# Side-chain swaps in a minibinder against PTS Man IIA

The target was PTS Man IIA from Lactobacillus.

Target sequence: MSNIKLIVVGHGKFASGLQSSLELFVGKKEEHNFIDFTKEMSEIDLQEKISAQVGKEETVIFTDMLGGTPYKEAAKIAYDNENVGVVSGCNLSSLLETTYKEYTSKEALMQDLVNITKETAQVFDKNDLNDESDENDFSDGI

Starting binder sequence: QERFYFLALAFRRDLQAELERMRRDGTLNYKSARPAADRLLAAGRADDAPDNPDVVLISDSTLESLLFYFFMRAKSAARRERQ

Folding the sequences together gives this model.
């Protein structure tokens, strides 16, 4: 179990929606935090909510999109706090897999989040359903 | 009636490793994947998880999604290695 804190931040209900999906697979985790940037919130409100979750432990802020308000506010916090890193493009696959792993640093976690994101964003390839030693992957596998 | 399973975090890592091994051995296909998961569930009881109470209660449908996710990860990794 990693002791690196993860804060998911996104527009609208992106973070809470992703939380509901992730928790189907991994349950609630103390290291996971989810913050929605809703239309009722100012940028200052968002910055305060994120900052309230930032302590001295290694922390990764994972935002829904590159360059949006969640990303901008996260970047400001990371600029002032060397224990904080930022990744964009938050998705279920990267969260699912990194929950199973231990990381020695936020840099290792951030790189793996990016790698998994790139690896699992794919166009469907029907050949992935076929066994190369077998002509039909949906058969018994004999 | 949908069944539910207690899964430790170690199970998920072990499942991913087992499916990758089966892929390398040429024994991984859609039908062989579920029996592999069932063997791991039987061998590594959820209540015997070594590290904490991170056991999660999940439905059979969620287990199938997790299984197929790691199945596809193994298949797409093989494709990337050949490139």

All structures and binding effects here are model predictions, and experiments might show otherwise.

## Step 1: R12M and K31R

In the starting binder, the first reference, R12 of helix 1 lay against target Y100 and hydrogen-bonded to it and to the backbone of target F25. K31, in helix 2, formed a salt bridge with target D140.

The prediction was that R12M with K31R, if tested, should come out ahead, and this variant became the reference. M12 rested on target V26 and Y100, while R31 paired with target D137. Methionine may suit that hydrophobic patch better than a charged group, though either swap could have supplied the gain.

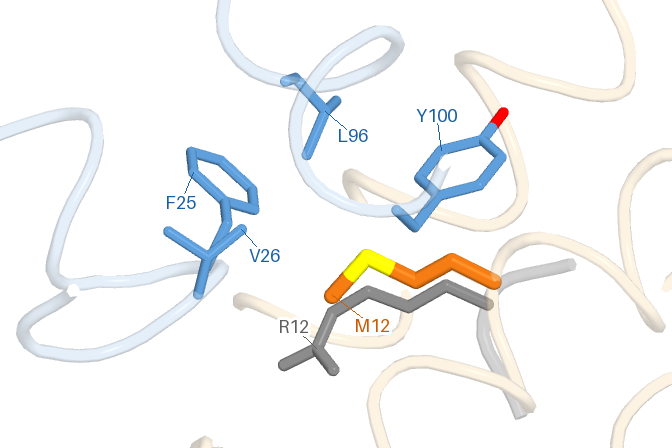
R12M beside target F25, V26, L96 and Y100, with the old side chain in gray, the new one in orange and target residues in blue. Throughout, dashed lines are the polar contacts of just the one model drawn; some don't hold up in repeat predictions, and the text doesn't count them.

## Step 2: Q16V and P53A

Binder Q16, in helix 1, leaned on target Y100 and hydrogen-bonded to it. The backbone of loop residue P53 hydrogen-bonded to target K29.

The variant behaved in the model as a compromised binder and was dropped. V16 had no lasting contact, and A53 only grazed K29. Valine is short and has no side-chain hydrogen-bonding group, while alanine may have loosened a loop that proline held in place.

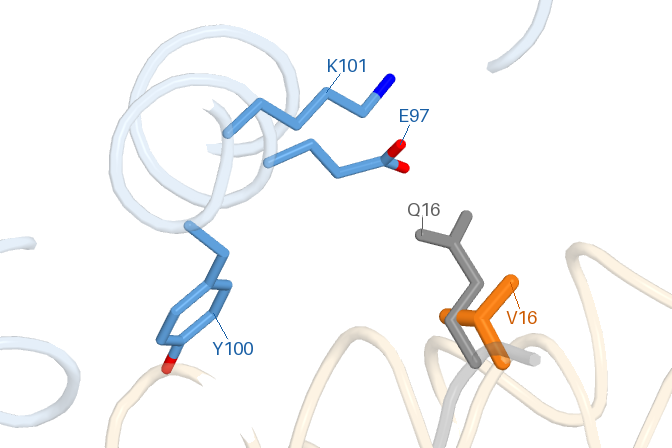
Q16V with target E97, Y100 and K101.

## Step 3: P53E and R79K

Binder P53 was swapped again, along with R79 of helix 3, which formed salt bridges with target D125 and D128 and a hydrogen bond with Q122.

The predicted consequence was weakened binding, so the reference stood. E53 lost the bond to target K29. K79 kept both salt bridges but lost Q122, suggesting that charge alone did not replace arginine's broad guanidinium group, although the loop swap may also have cost something.

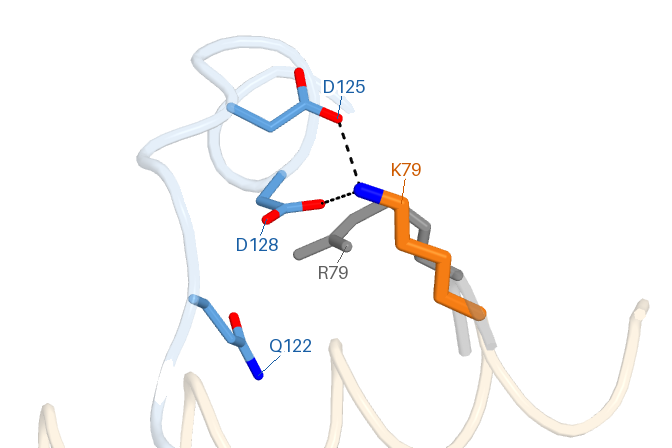
R79K with target Q122, D125 and D128.

## Step 4: S65V and R79Q

Both positions lay in the binder's helix 3, where S65 brushed target F25 and R79 engaged target Q122, D125 and D128.

The modelled complex bound less tightly than the reference and was set aside. V65 settled against F25, but neutral Q79 kept only a faint contact with D128. Losing two salt bridges and a hydrogen bond probably outweighed the added hydrophobic contact.

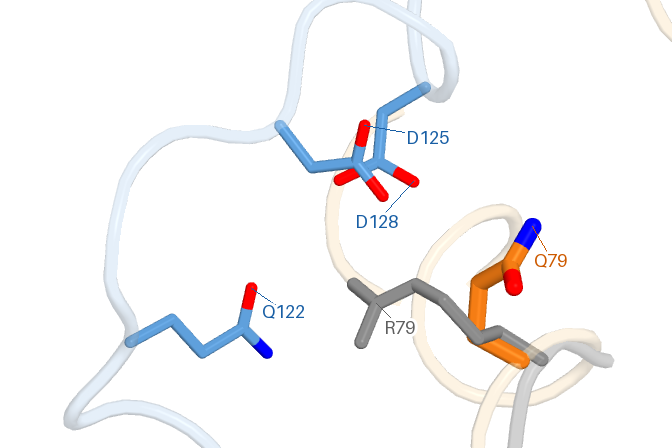
R79Q with target Q122, D125 and D128.

## Step 5: V56I and R73Y

Binder V56, in strand 2, rested on target V26. R73, in helix 3, bridged target E97 and E119 and lay against T120.

At first look, the prediction was that this pair hurt binding, and it was not kept. I56 still met V26. Y73 touched all three of arginine's partners and hydrogen-bonded to E119, but formed no salt bridges. The two glutamates probably favored a positive charge over an aromatic ring.

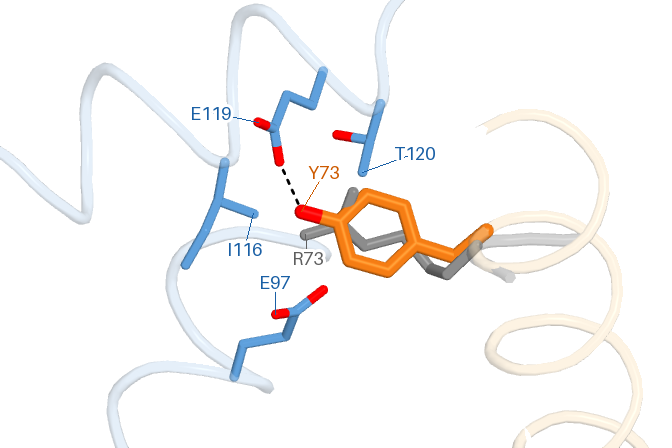
R73Y with target E97, I116, E119 and T120.

## Step 6: M12D and V56I

Binder M12 sat against target V26 and Y100, and binder V56 also touched V26.

If tested, this pair should fall behind the reference, according to the model, so it was discarded. I56 added contact with target F25, while D12 retained only Y100. A short carboxylate seemed poorly suited to this hydrophobic site, though V56I, now in two losing variants, could have shared the blame.

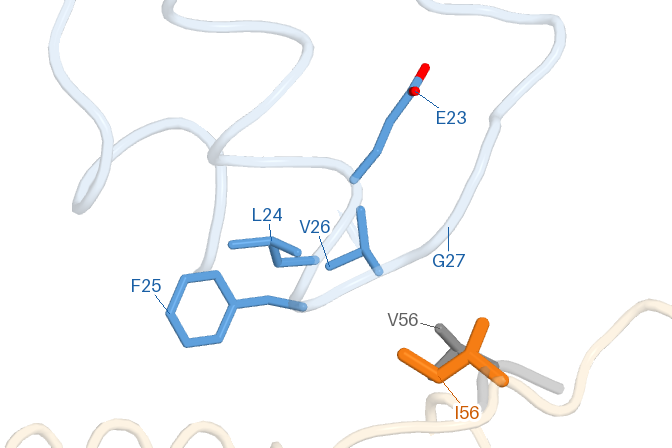
V56I with target E23, L24, F25, V26 and G27.

## Step 7: I58R and F71H

Binder I58, in strand 2, lightly touched target L24 and F25. F71, in helix 3, made similarly faint contact with target D128 and L129.

The variant behaved as a severely compromised binder in the prediction and was rejected. R58 skimmed target residues E23 to G27, and H71 had no persistent partner. These small contact changes did not explain so large a loss; the two hydrophobic residues may have supported the binder's own fold.

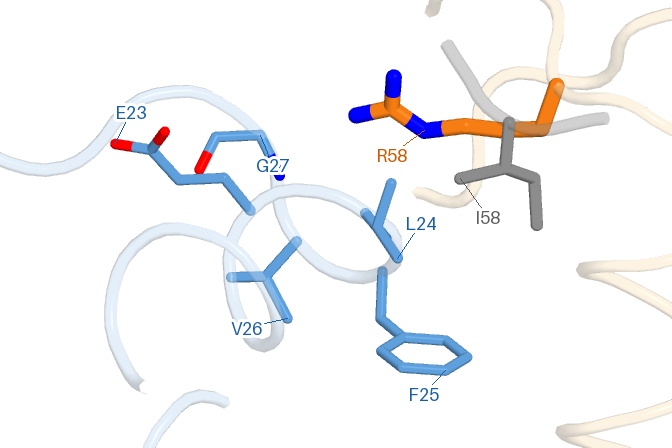
I58R with target E23, L24, F25, V26 and G27.

## Step 8: R13K and L28H

Binder R13, in helix 1, lay against target Y100, and loop residue L28 grazed target D131.

The computed consequence was weaker binding, leaving the reference unchanged. K13 still met Y100, and H28 grazed target D134 instead. Elsewhere, binder K75 lost its hydrogen bond to the backbone of target N130, but the contacts offered no clear cause.

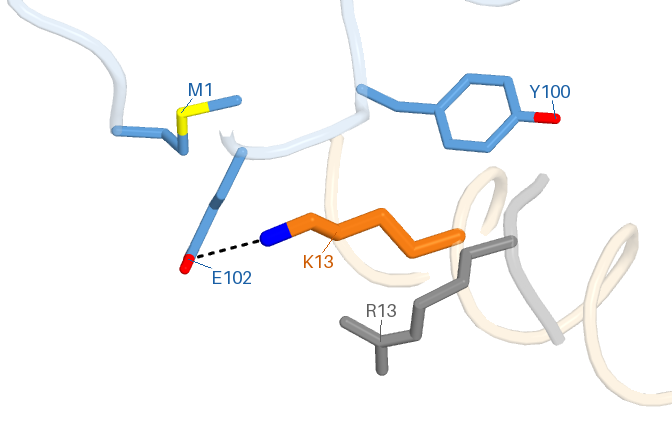
R13K with target Y100 and E102.

## Step 9: S65K and Y69N

In the binder's helix 3, S65 lay at the edge of target F25. Y69 nestled among target S93, L96, E97 and T120 and hydrogen-bonded to E97.

The complex was predicted to bind far less tightly than the reference, and neither swap was kept. K65 leaned on F25, but N69 made only glancing contacts. The binder shifted on the target, and its R13 and Q16 lost their respective packing and hydrogen bond with target Y100. The tyrosine ring had plausibly anchored the whole arrangement.

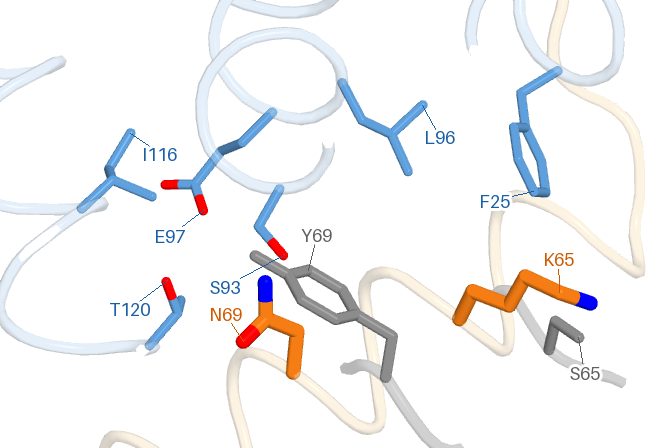
Y69N and S65K with target F25, S93, L96, E97 and T120.

## Step 10: F68S and F70Y

These helix 3 phenylalanines touched different parts of the target: F68 rested on L129 and F70 on Y100.

On a first reading of the model, the swaps seemed to hurt binding, and the reference stayed. S68 lost L129. Y70 met target E97 and hydrogen-bonded to Y100, while binder Q16 lost its own bond to that tyrosine. One hydrogen bond may simply have replaced another, leaving the missing ring at 68 uncompensated.

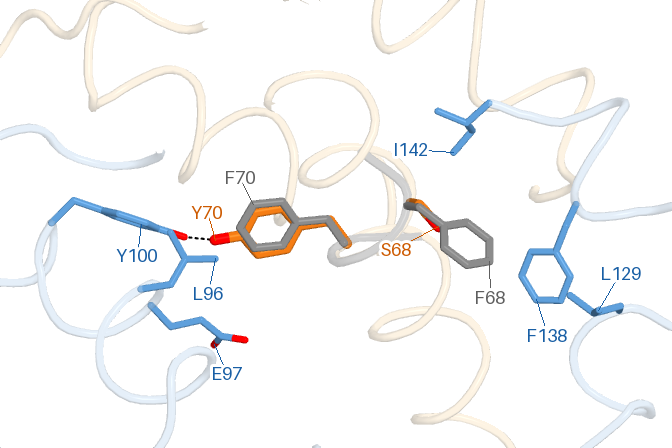
F70Y and F68S with target L96, E97, Y100 and L129.

## Step 11: Y69L and R73K

Binder Y69 and R73, a helical turn apart, shared target E97 and T120. Y69 also reached target S93 and L96, and R73 reached E119.

In a test, this variant would be expected to finish far behind the reference, and it went no further. K73 preserved both salt bridges, whereas L69 touched its neighbors only lightly and had no bond to E97. That pointed to position 69, where hydrophobicity alone apparently could not replace tyrosine's reach and hydroxyl.

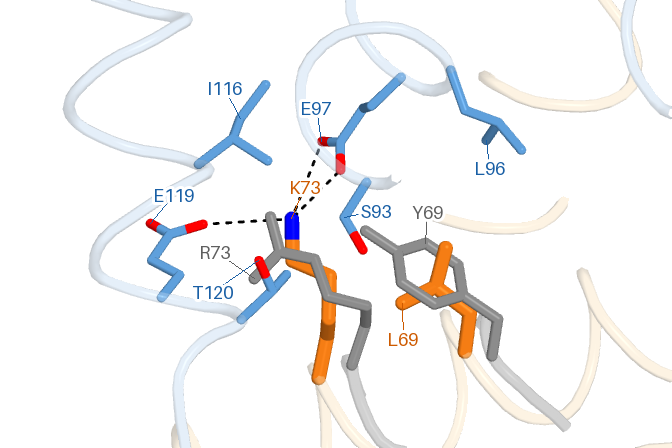
R73K and Y69L with target S93, L96, E97, E119 and T120.

## Step 12: T62M and S65D

Near the start of the binder's helix 3, T62 rested on target F25 and S65 just brushed it.

The variant behaved as an improved binder in the model and became the reference. M62 covered both target L24 and F25, while D65 remained peripheral. The longer, nonpolar methionine probably buried more of this hydrophobic patch, although the two swaps were never separated.

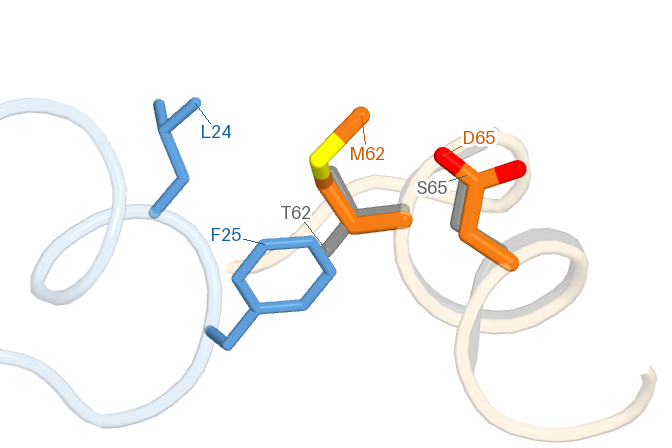
T62M and S65D with target L24 and F25.

## Step 13: M12E and R13S

In the new reference, binder M12 lay against target L96 and Y100, and R13 also leaned on Y100.

The predicted consequence was greatly weakened binding, and the pair was dropped. E12 kept only Y100, S13 lost contact, and binder L9 came away from target V26, K29 and T99. As with aspartate earlier, a charge at 12 probably suited this surface poorly, and shortening residue 13 may have compounded the loss.

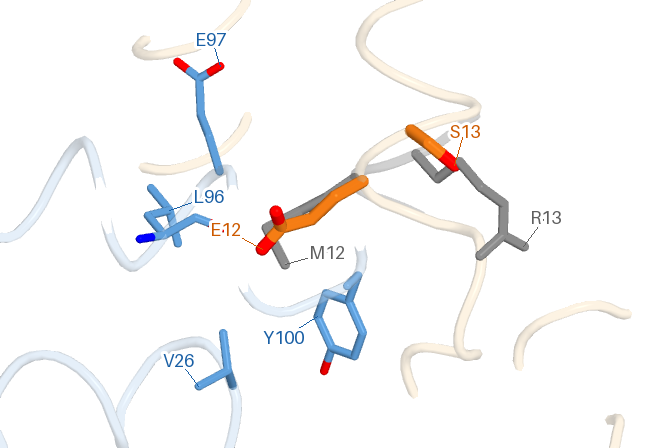
M12E and R13S with target V26, L96, E97 and Y100.

## Step 14: N29L and L66G

Binder N29, in a loop, skimmed target D131 and S133. L66, in helix 3, sat against target F25 and L96.

The computed complex bound much less tightly than the reference, which was retained. L29 gained firmer contact with D131, but G66 scarcely reached F25, and binder M12 also lost L96. Glycine likely left a hydrophobic cavity and may have destabilized the helix.

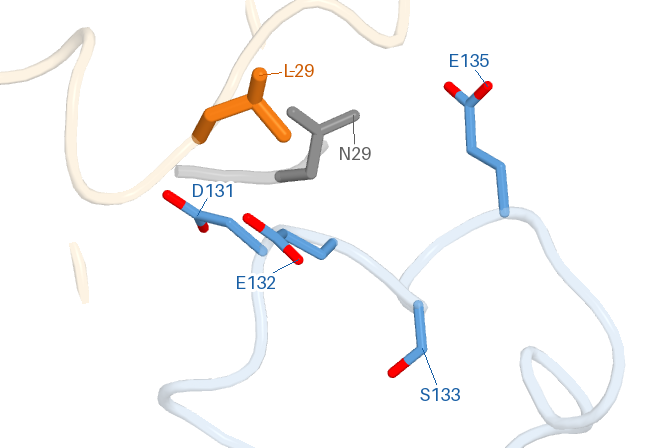
N29L with target D131, E132, S133 and E135.

## Step 15: L9I and N29T

Binder L9, in helix 1, touched target V26, K29, T99 and Y100. Binder N29 lay loosely beside target D131 and S133.

At a glance, the model indicated that these swaps hurt binding badly, and both were abandoned. T29 rested on D131, but I9 kept only V26 and Y100. Isoleucine branches closer to the backbone than leucine and may have fitted less well, though a cost from replacing N29 could not be excluded.

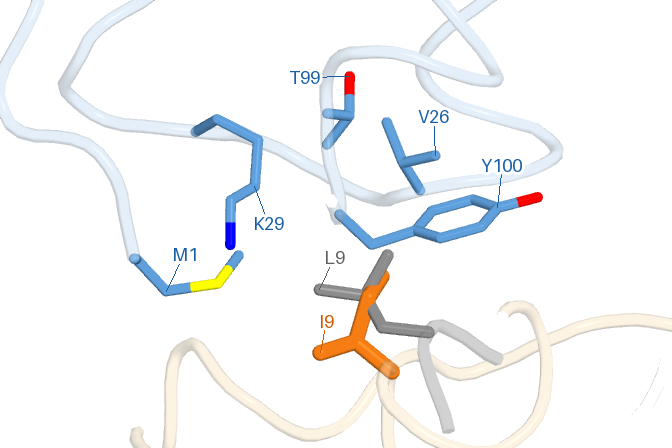
L9I with target V26, K29, T99 and Y100.

## Step 16: P53W and K75R

The backbone of binder P53 hydrogen-bonded to target K29, and K75, in helix 3, lay against target D128.

If tested, the pair should trail the reference by a wide margin, the model predicted, so it was not adopted. R75 added hydrogen bonds to the backbone of target D128 and N130. W53 had no stable contact, however, and binder R13 and Q16 each lost an interaction with target Y100. Removing the proline may again have unsettled its loop.

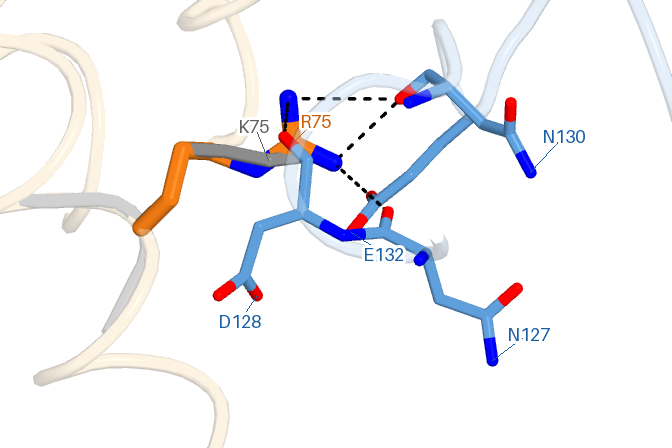
K75R with target N127, D128, N130 and E132.

## Step 17: A8I and Y69H

Binder A8, in helix 1, grazed target F25. Y69 occupied its site among target S93, L96, E97 and T120.

The variant behaved as a weaker binder in the prediction and was not carried forward. I8 only brushed target F25 and V26. H69 kept the hydrogen bond to E97 but lost the surrounding packing. That surviving bond may explain why the loss was milder than in the asparagine and leucine variants, although the accompanying swaps differed.

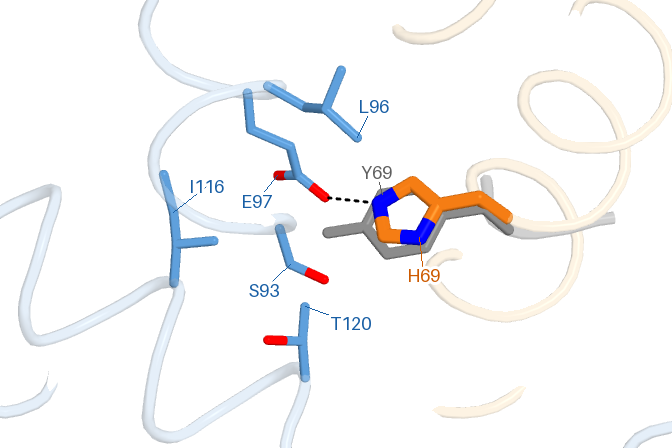
Y69H with target S93, L96, E97, I116 and T120.

## What the target favored

The best design came from step 12 and carried R12M, K31R, T62M and S65D. It was predicted to bind far better than the starting binder, with a confidently modelled interface.

Final binder sequence: QERFYFLALAFMRDLQAELERMRRDGTLNYRSARPAADRLLAAGRADDAPDNPDVVLISDSMLEDLLFYFFMRAKSAARRERQ

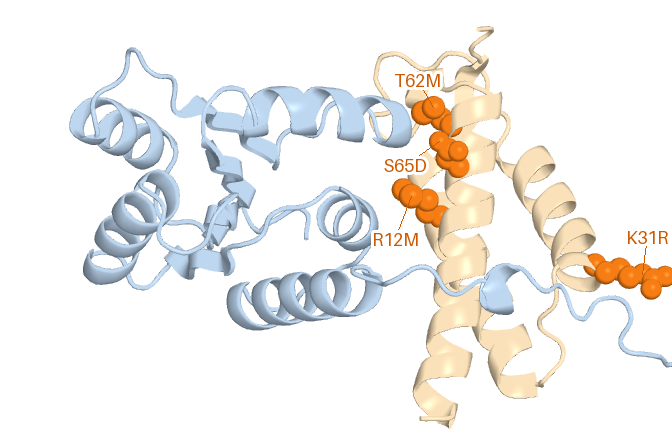
The final complex, with the target in pale blue, the binder in pale orange and side chains that differ from the start as orange spheres.

Because every swap had a partner, preferences at single positions remained inferences. The predictions favored nonpolar side chains over the target's L24, F25, V26, L96 and Y100, supplied by binder L9, M12, V56, I58, M62, L66 and F70. They also favored a tyrosine at binder position 69, which both filled its site and hydrogen-bonded to target E97. Binder R13 and Q16 completed the cover of target Y100, and F68 and M72 covered target L129.

At the acidic part of the target, the predictions favored positive charge: binder R73 for E97 and E119, and R79 for D125 and D128, where arginine also reached Q122. They disfavored variants with an acid at binder position 12, a smaller residue at 66 or 69, a neutral one at 73 or 79, or replacements for L9, P53 or the I58 and F71 pair. An added contact was generally not worth the loss of these established ones.